The target is an HTH HARE-type domain-containing protein from Archaea, possibly one domain of a longer chain: MQPTSPEFEILKGVLAEVDEPLTAREIHQALKDDDQFGSPHRVATILGRRADRGEVRVITRNPYHYELEV

The starting binder is an antibody Fv, with each chain numbered sequentially as shown: VH: EVKLLESGGGLVKPGGSLKLSCTASGIKVNEKRMSWVRQIPEKRLEWVASIRDETYIVYPDSVAGRFTISRDNVRNILYLQMSSLRSEDTALYYCARGNEFDYWGQGTLVTVSS VL: DIVMTQAAFSNPVTLGTSASISCRSTKSLQPFLGKIFLYWYLQKPGQSPQLLIYQLSKRASGVPNRFSSSGSGTDFTLRISRVEAEDVGVYYCAQNHNGIATFGGGTKLEIK

Folding the sequences together gives this model.
Amino acid sequence: MQPTSPEFEILKGVLAEVDEPLTAREIHQALKDDDQFGSPHRVATILGRRADRGEVRVITRNPYHYELEV
Amino acid sequence: EVKLLESGGGLVKPGGSLKLSCTASGIKVNEKRMSWVRQIPEKRLEWVASIRDETYIVYPDSVAGRFTISRDNVRNILYLQMSSLRSEDTALYYCARGNEFDYWGQGTLVTVSS
Amino acid sequence: DIVMTQAAFSNPVTLGTSASISCRSTKSLQPFLGKIFLYWYLQKPGQSPQLLIYQLSKRASGVPNRFSSSGSGTDFTLRISRVEAEDVGVYYCAQNHNGIATFGGGTKLEIK
């Protein structure tokens, strides 16, 4: 298992705060003042990689929604 | 049926230690943030620990360094290890689920007295 | 730190009339993803607290629509229309952000 990255820790904080699935745009907007991610696309890329590892669940609505996997 | 059941309370002298357990059924303790909240008899509710996961755990200053929240995801139990107990820690201790505290246990009484 | 303040008592109410319970915070509760993380709990005599309202105005499952909550900034109100005998107890407001929660001191609702 890979160690948790600082970027993913930040995204986990956002996803845990509202306890509901969120879009990459919503997550990026919640982090706007701490713009380490640049764009909603960057958020989606990080979360997509974590979904491949089973740490994030992707809900295939339009647009995609993300939540923490347990 | 969701059920949270606290145990491990009792009478302890100042400076002593206790470990509280919260056994969960109908939900898993790792699905959402879990918290311990205490209630001084006939007084306010006070949050004392939260665990999102093992990398994000928070405490108020009143208990930081003395209390440790943890969980066993296999047995589905939330724990609160309390040490260096003081008389002001006397309270009924609840576990509660989620950011919204949508489920609460019945509480376990901790009495810290000389 | 955010302090939540409530009066210890509401005036005793007659069954079937309305009651309002106020809650104030020392700092404005800022929206996060369009949500204000203000909560209301009822503790009936001899029972654990139970969730009534989450995220400012959303009713928890099984809570009748005669309970409503509103507010903004530092001022929040729980409204109970047509008070019933089962509504007796202590009402707590709370805020919760990043796992850090603070509760008001509770307001006791009494029936005349």

Every structure and every ranking below is computed, so a change in binding here is a prediction and not a measurement.

What happens when heavy-chain E100→S is combined with light-chain Q30→E/H97→R? The trio ranks higher and becomes the new parent sequence. In CDR-H3, E100 sits close to the target's D19, two negative charges side by side, while S100 hydrogen-bonds to D19. In CDR-L3, H97 hydrogen-bonds to and packs against the target's E17, and R97 forms a salt bridge with it. Light-chain residue 30 makes no steady contact either way. Better charge matching probably helps, though the round can't divide the credit.

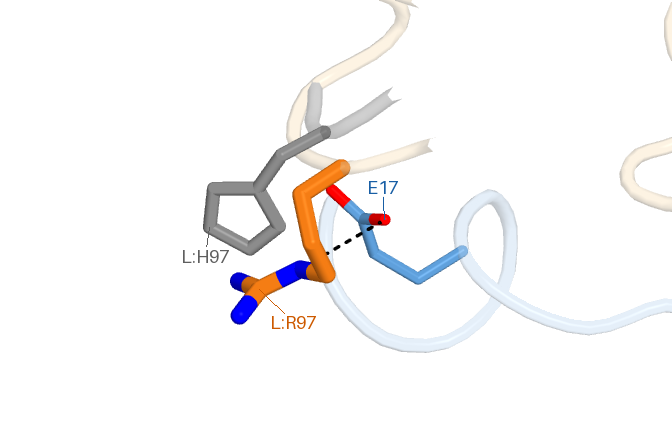
Light-chain H97→R beside target residue E17, with the old side chain in gray, the new one in orange and the target in blue. The close-ups each come from a single predicted structure, whose polar contacts are dashed; a bond that most other predictions lack is treated as absent in the text.

Can heavy-chain D53→E/G98→Y and light-chain K35→M improve on that? This set ranks far lower, so the parent sequence stays. In the parent, D53 in CDR-H2 forms a salt bridge with the target's K12, G98 in CDR-H3 only grazes D19, and K35 in CDR-L1 packs against V18 while pairing with E20. The model finds no reliable placement for the variant, so its new contacts can't be read. One likely cost is at position 35, where methionine has no charge to offer E20.

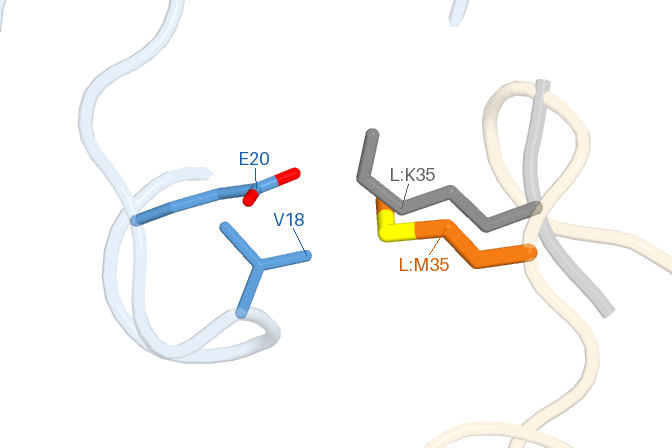
Light-chain K35→M beside target residues V18 and E20.

How does the interface take heavy-chain Y56→T with light-chain Q55→H? It ranks far lower, and the parent sequence is kept. Y56, in CDR-H2, packs against the target's A16; Q55, in CDR-L2, hydrogen-bonds to E20. Again the variant has no trustworthy pose. Threonine is much smaller than tyrosine, so lost packing at A16 is a reasonable guess, but the histidine could be equally to blame.

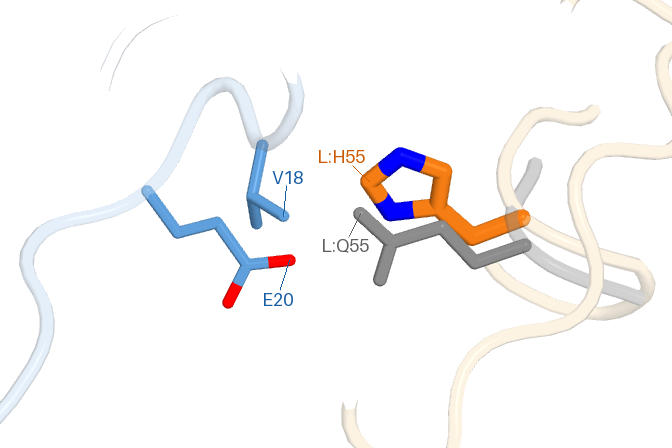
Light-chain Q55→H beside target residues V18 and E20.

What if three light-chain positions change together, F32→K/F37→H/Q55→T? The combination ranks far lower and is dropped. In CDR-L1, F32 packs against the target's V14, E17 and A30, and F37 packs against V18, while Q55 supplies its hydrogen bond to E20. The variant's predicted placement is too uncertain to show what replaces these contacts. Swapping two greasy aromatic rings for more polar side chains plausibly weakens the packing on V14, V18 and A30.

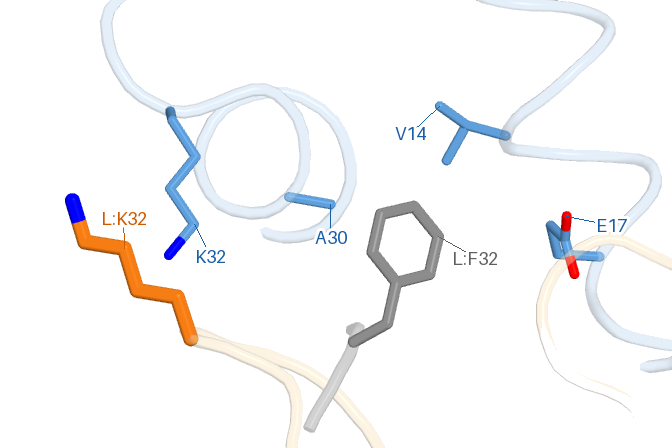
Light-chain F32→K, with the variant laid onto the earlier design's pose, near target residues V14, E17, A30 and K32.

Does the edge of the site welcome heavy-chain N30→R along with light-chain N96→D/N98→T? This round ranks far lower, leaving the parent sequence unchanged. N30, in CDR-H1, has only a marginal contact with the target's V70, and N96, in CDR-L3, has no steady one. N98, also in CDR-L3, uses its backbone to hydrogen-bond to E17. With no dependable pose for the variant, the cause stays open; an added negative charge at position 96, in the same loop that meets E17, may be unhelpful.

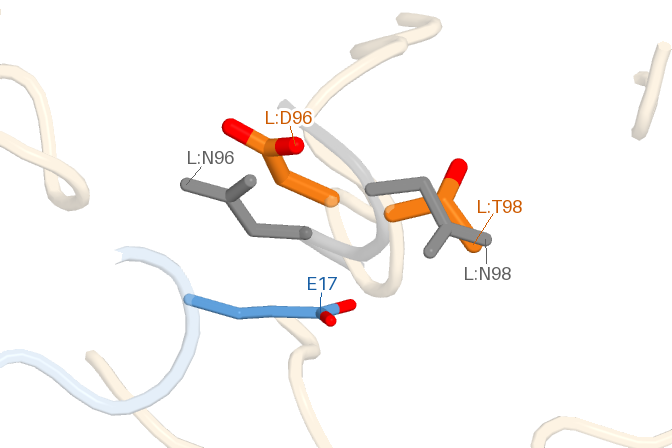
Light-chain N98→T and N96→D near target residue E17.

Could a large aromatic and a reversed charge suit CDR-H2, as heavy-chain R52→W/D53→K? The pair ranks lower, and neither mutation is carried forward. W52 packs against the target's L68, just as R52 does. K53 swaps the salt bridge with K12 for packing on L68, E69 and V70. Since lysine can't pair with another lysine, losing that salt bridge is the likeliest cost, and the extra packing doesn't appear to repay it.

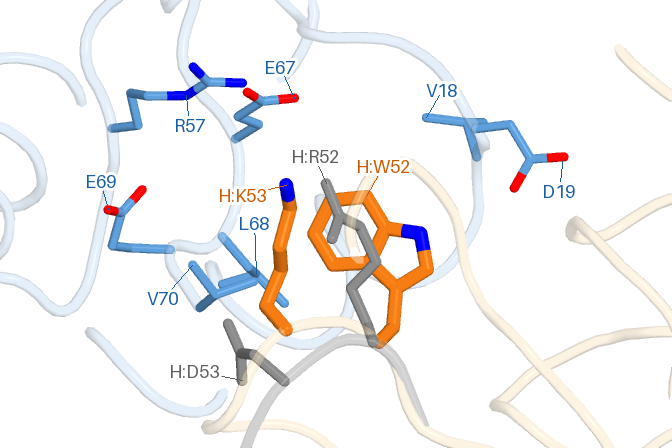
Heavy-chain R52→W and D53→K, with the old binder laid onto the new pose, near target residues V18, D19, R57, E67, L68, E69 and V70.

What do heavy-chain Y56→L and light-chain F32→Y do together? They rank higher, and both enter the parent sequence. L56 packs against the target's K12 where Y56 packs against A16. Y32 keeps the packing on E17 and A30 but gives up V14. Nearby, heavy-chain D53 now also packs on K12 and T55 hydrogen-bonds to E9, while light-chain L33 loses V18. A compact greasy side chain may fit better around K12, but the two mutations are not separated.

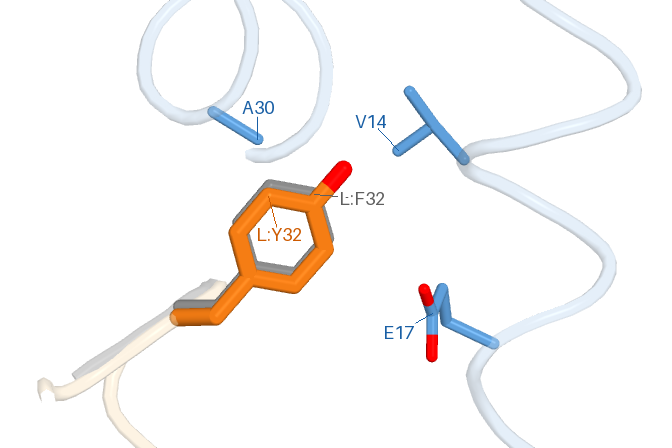
Light-chain F32→Y beside target residues V14, E17 and A30.

Would more reach and more positive charge help, through heavy-chain N30→Y and light-chain Y32→R/Q55→R? The trio ranks lower, so the parent sequence holds. On paper, the gains look good: Y30 packs on the target's V70, R32 forms a salt bridge with E17 and hydrogen-bonds to the backbone of A30, and R55 forms a salt bridge with E20. Meanwhile, heavy-chain R52 loses its packing on L68, D53 on K12 and N99 on E17. Perhaps the new charge pairs don't make up for that lost packing.

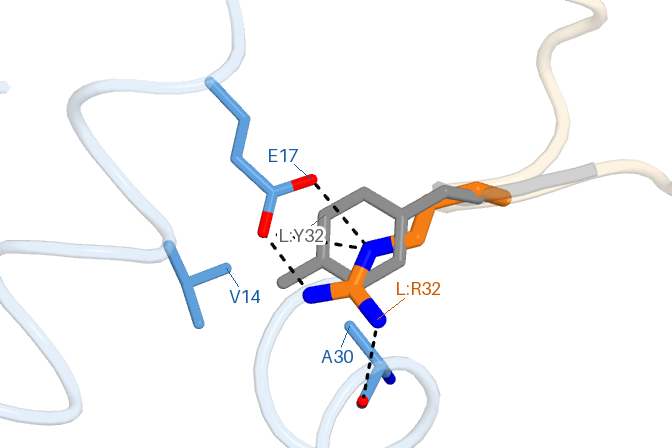
Light-chain Y32→R beside target residues V14, E17 and A30.

What if earlier residues return, with heavy-chain L56→Y and light-chain Y32→F/R97→H? This reversal ranks far lower and is not adopted. Y56 has no steady contact, where L56 packs on the target's K12. F32 regains V14, but H97 offers E17 a hydrogen bond in place of a salt bridge. Heavy-chain K32, R33 and R52 pick up salt bridges with D19, E17 and E9, so the contact changes don't fully explain the drop. Losing the firm positive charge at position 97 is one plausible part of it.

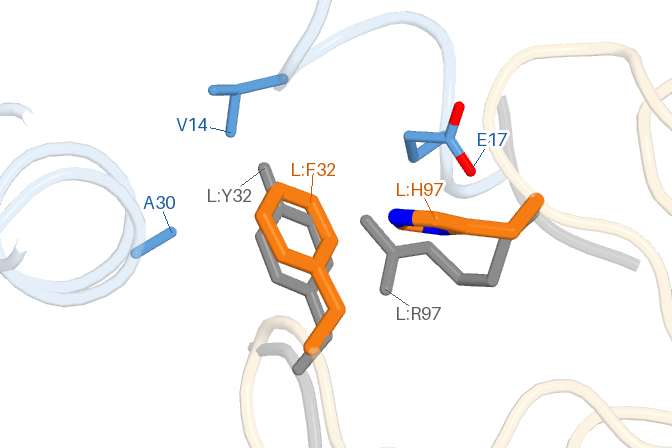
Light-chain Y32→F and R97→H beside target residues V14, E17 and A30.

Are two conservative swaps, heavy-chain T55→S and light-chain K35→R, tolerated? They rank far lower together, and the parent sequence remains. T55 hydrogen-bonds to the target's E9 and K12, while S55 keeps only E9. R35 retains both the packing on V18 and the salt bridge with E20. Heavy-chain N99 loses packing on E17, and light-chain L33 loses V14. These shifts seem too modest to account for so large a fall.

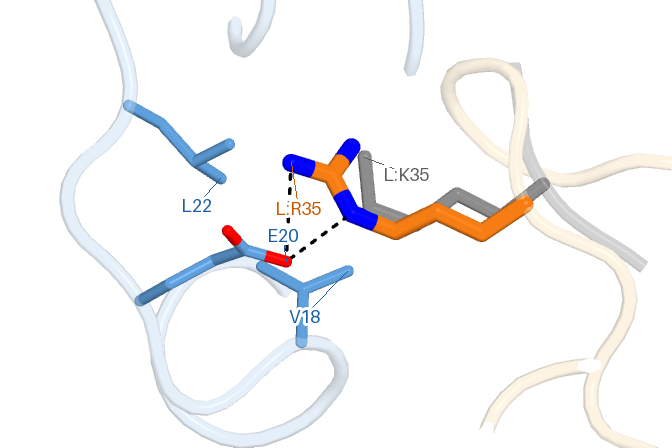
Light-chain K35→R beside target residues V18, E20 and L22.

How about heavy-chain T55→R with light-chain R97→N? The pair ranks far lower and is set aside. The parent's T55 hydrogen-bonds to the target's E9 and K12, and R97 packs on and pairs with E17. No confident placement emerges for either replacement. The charges give a hint: an arginine at 55 would bring positive charge near K12, while asparagine at 97 removes the positive partner of E17.

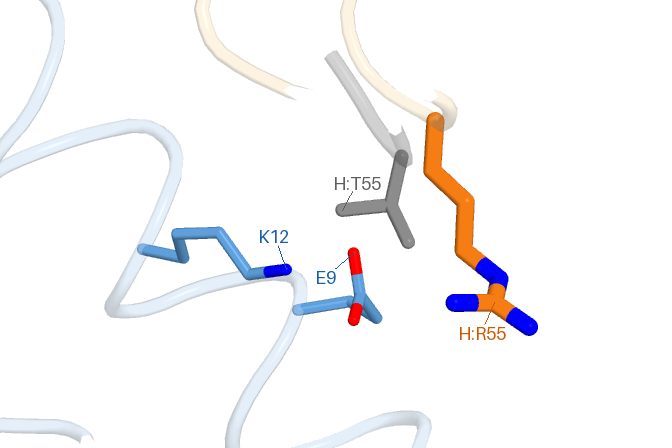
Heavy-chain T55→R beside target residues E9 and K12.

Can the heavy chain manage with less, as R33→K/T55→G? It ranks lower, and the parent sequence stands. R33, in CDR-H1, hydrogen-bonds through its side chain to the backbone of the target's A16; K33 makes no steady contact. G55 has none either, having no side chain to replace threonine's hydrogen bonds to E9 and K12. Lost polar contacts are a natural explanation, although which position matters more is unclear.

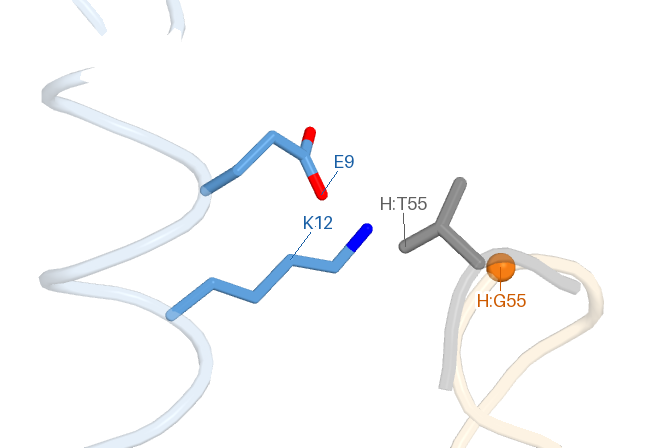
Heavy-chain T55→G beside target residues E9 and K12.

What comes of heavy-chain R52→F with light-chain Y32→K/R97→H? This set ranks far lower, and nothing carries over. In the parent, R52 packs on the target's L68, Y32 on E17 and A30, and R97 both packs on and pairs with E17. The variant's pose is too doubtful to compare contact by contact. Replacing the aromatic ring at 32 and the arginine at 97 probably loosens the grip around E17.

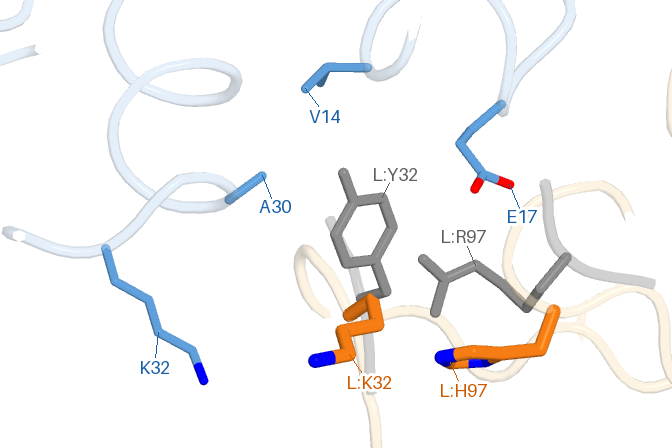
Light-chain Y32→K and R97→H, with the variant laid onto the earlier design's pose, near target residues V14, E17, A30 and K32.

Does light-chain K35→R fare differently beside N96→M/I100→R? The trio ranks higher and becomes the parent sequence. R35 keeps the packing on the target's V18 and the salt bridge with E20, while M96 and R100 make no steady contact. Elsewhere, heavy-chain N99 shifts its side-chain hydrogen bond from the backbone of E17 to that of V18 and packs there, while T55 loses E9 and D53 its packing on K12. Arginine preserves the positive charge E20 favors, but the contacts don't show where the gain comes from.

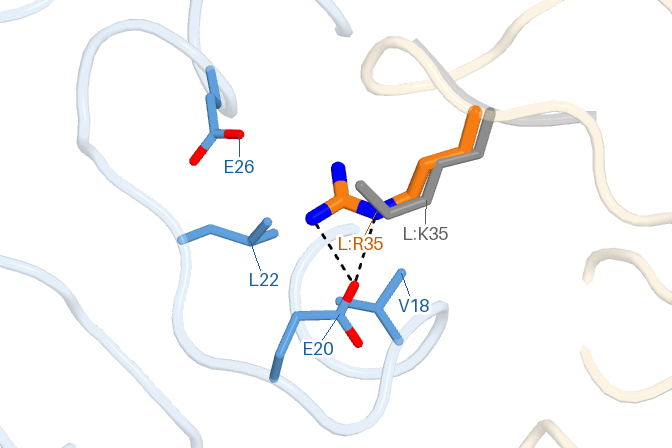
Light-chain K35→R beside target residues V18, E20, L22 and E26.

What changes with heavy-chain T55→S and light-chain A60→G/N98→G? Almost nothing: the variant ranks about level with the parent sequence, which is retained. S55 keeps the hydrogen bond to the target's K12, and position 60, in CDR-L2, touches nothing steadily before or after. G98 still hydrogen-bonds to E17, presumably because that bond comes from the backbone and doesn't need asparagine's side chain.

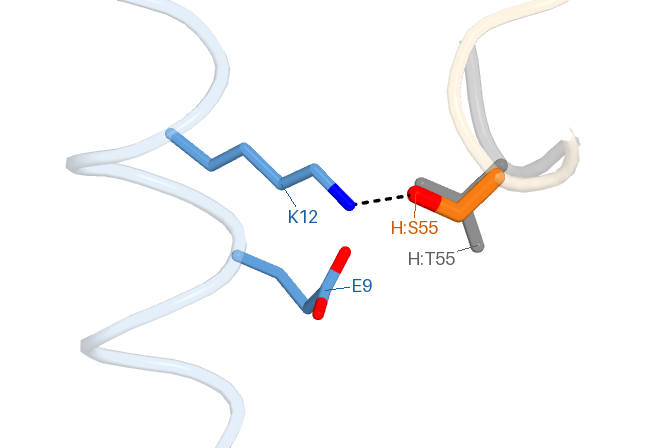
Heavy-chain T55→S beside target residues E9 and K12.

Is there room for acids, with heavy-chain R52→K and light-chain L33→E/N98→D? The set ranks far lower, so the parent sequence is unchanged. K52 packs on the target's A16 instead of L68. E33 keeps L22 and A30 but loses V14, and D98 holds its backbone hydrogen bond while placing a negative charge near E17. Acids probably suit neither the greasy patch under position 33 nor the negative surroundings of position 98.

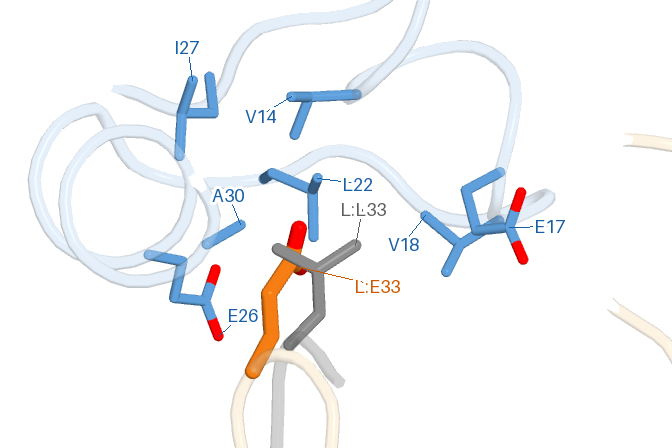
Light-chain L33→E beside target residues V14, E17, V18, L22, E26, I27 and A30.

Finally, what do heavy-chain K32→H and light-chain R35→L do? They rank lower, and the parent sequence stays as it is. K32, in CDR-H1, packs on the target's D19, whereas H32 has no steady contact. L35 barely reaches V18 and can't form the salt bridge that R35 makes with E20. The loss of positive charge facing two acids is a likely reason, shared between the mutations.

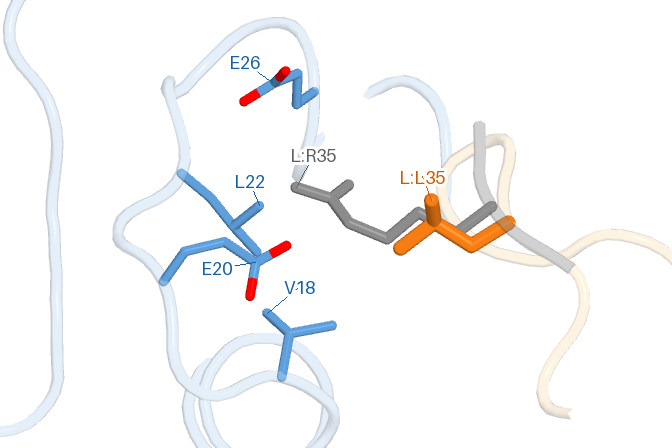
Light-chain R35→L beside target residues V18, E20, L22 and E26.

The overall best is therefore the parent sequence adopted with R35, M96 and R100. It carries heavy-chain Y56→L/E100→S and light-chain Q30→E/F32→Y/K35→R/N96→M/H97→R/I100→R, and ranks far higher than the starting binder, with moderate confidence in its predicted interface: VH: EVKLLESGGGLVKPGGSLKLSCTASGIKVNEKRMSWVRQIPEKRLEWVASIRDETLIVYPDSVAGRFTISRDNVRNILYLQMSSLRSEDTALYYCARGNSFDYWGQGTLVTVSS VL: DIVMTQAAFSNPVTLGTSASISCRSTKSLEPYLGRIFLYWYLQKPGQSPQLLIYQLSKRASGVPNRFSSSGSGTDFTLRISRVEAEDVGVYYCAQMRNGRATFGGGTKLEIK

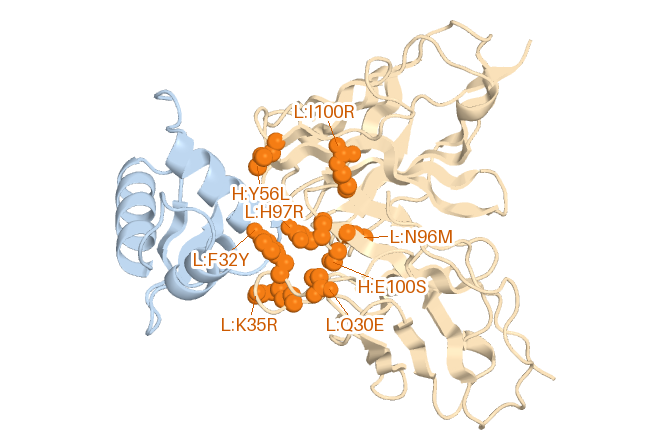
The whole final complex, with the target in pale blue, the binder in pale orange and the side chains that differ from the start as orange spheres.

What does this target want from a binder? The predictions favor positive charge facing its acids: light-chain R97 against E17, and arginine or lysine at light-chain 35 against E20, where uncharged replacements rank lower. K12 calls for the opposite, an acid at heavy-chain 53, and aspartate is the only residue there that features in a favored design. Between these charges, light-chain L33 and F37 cover the greasy surface around V14, V18, L22 and A30, and an aromatic at light-chain 32 looks safer than lysine or arginine. Heavy-chain 56 seems to suit leucine, and heavy-chain 55 a small hydrogen-bonding residue, threonine or serine. Heavy-chain R33 and N99 add hydrogen bonds to the target's backbone, and light-chain 98 mainly needs its own backbone, so glycine is tolerated. The predictions advise against acids at light-chain 33 and 98, and against trading away heavy-chain D53 or light-chain R97 for new contacts elsewhere. Because mutations were always tested in groups, each of these preferences is a lean and not a proof.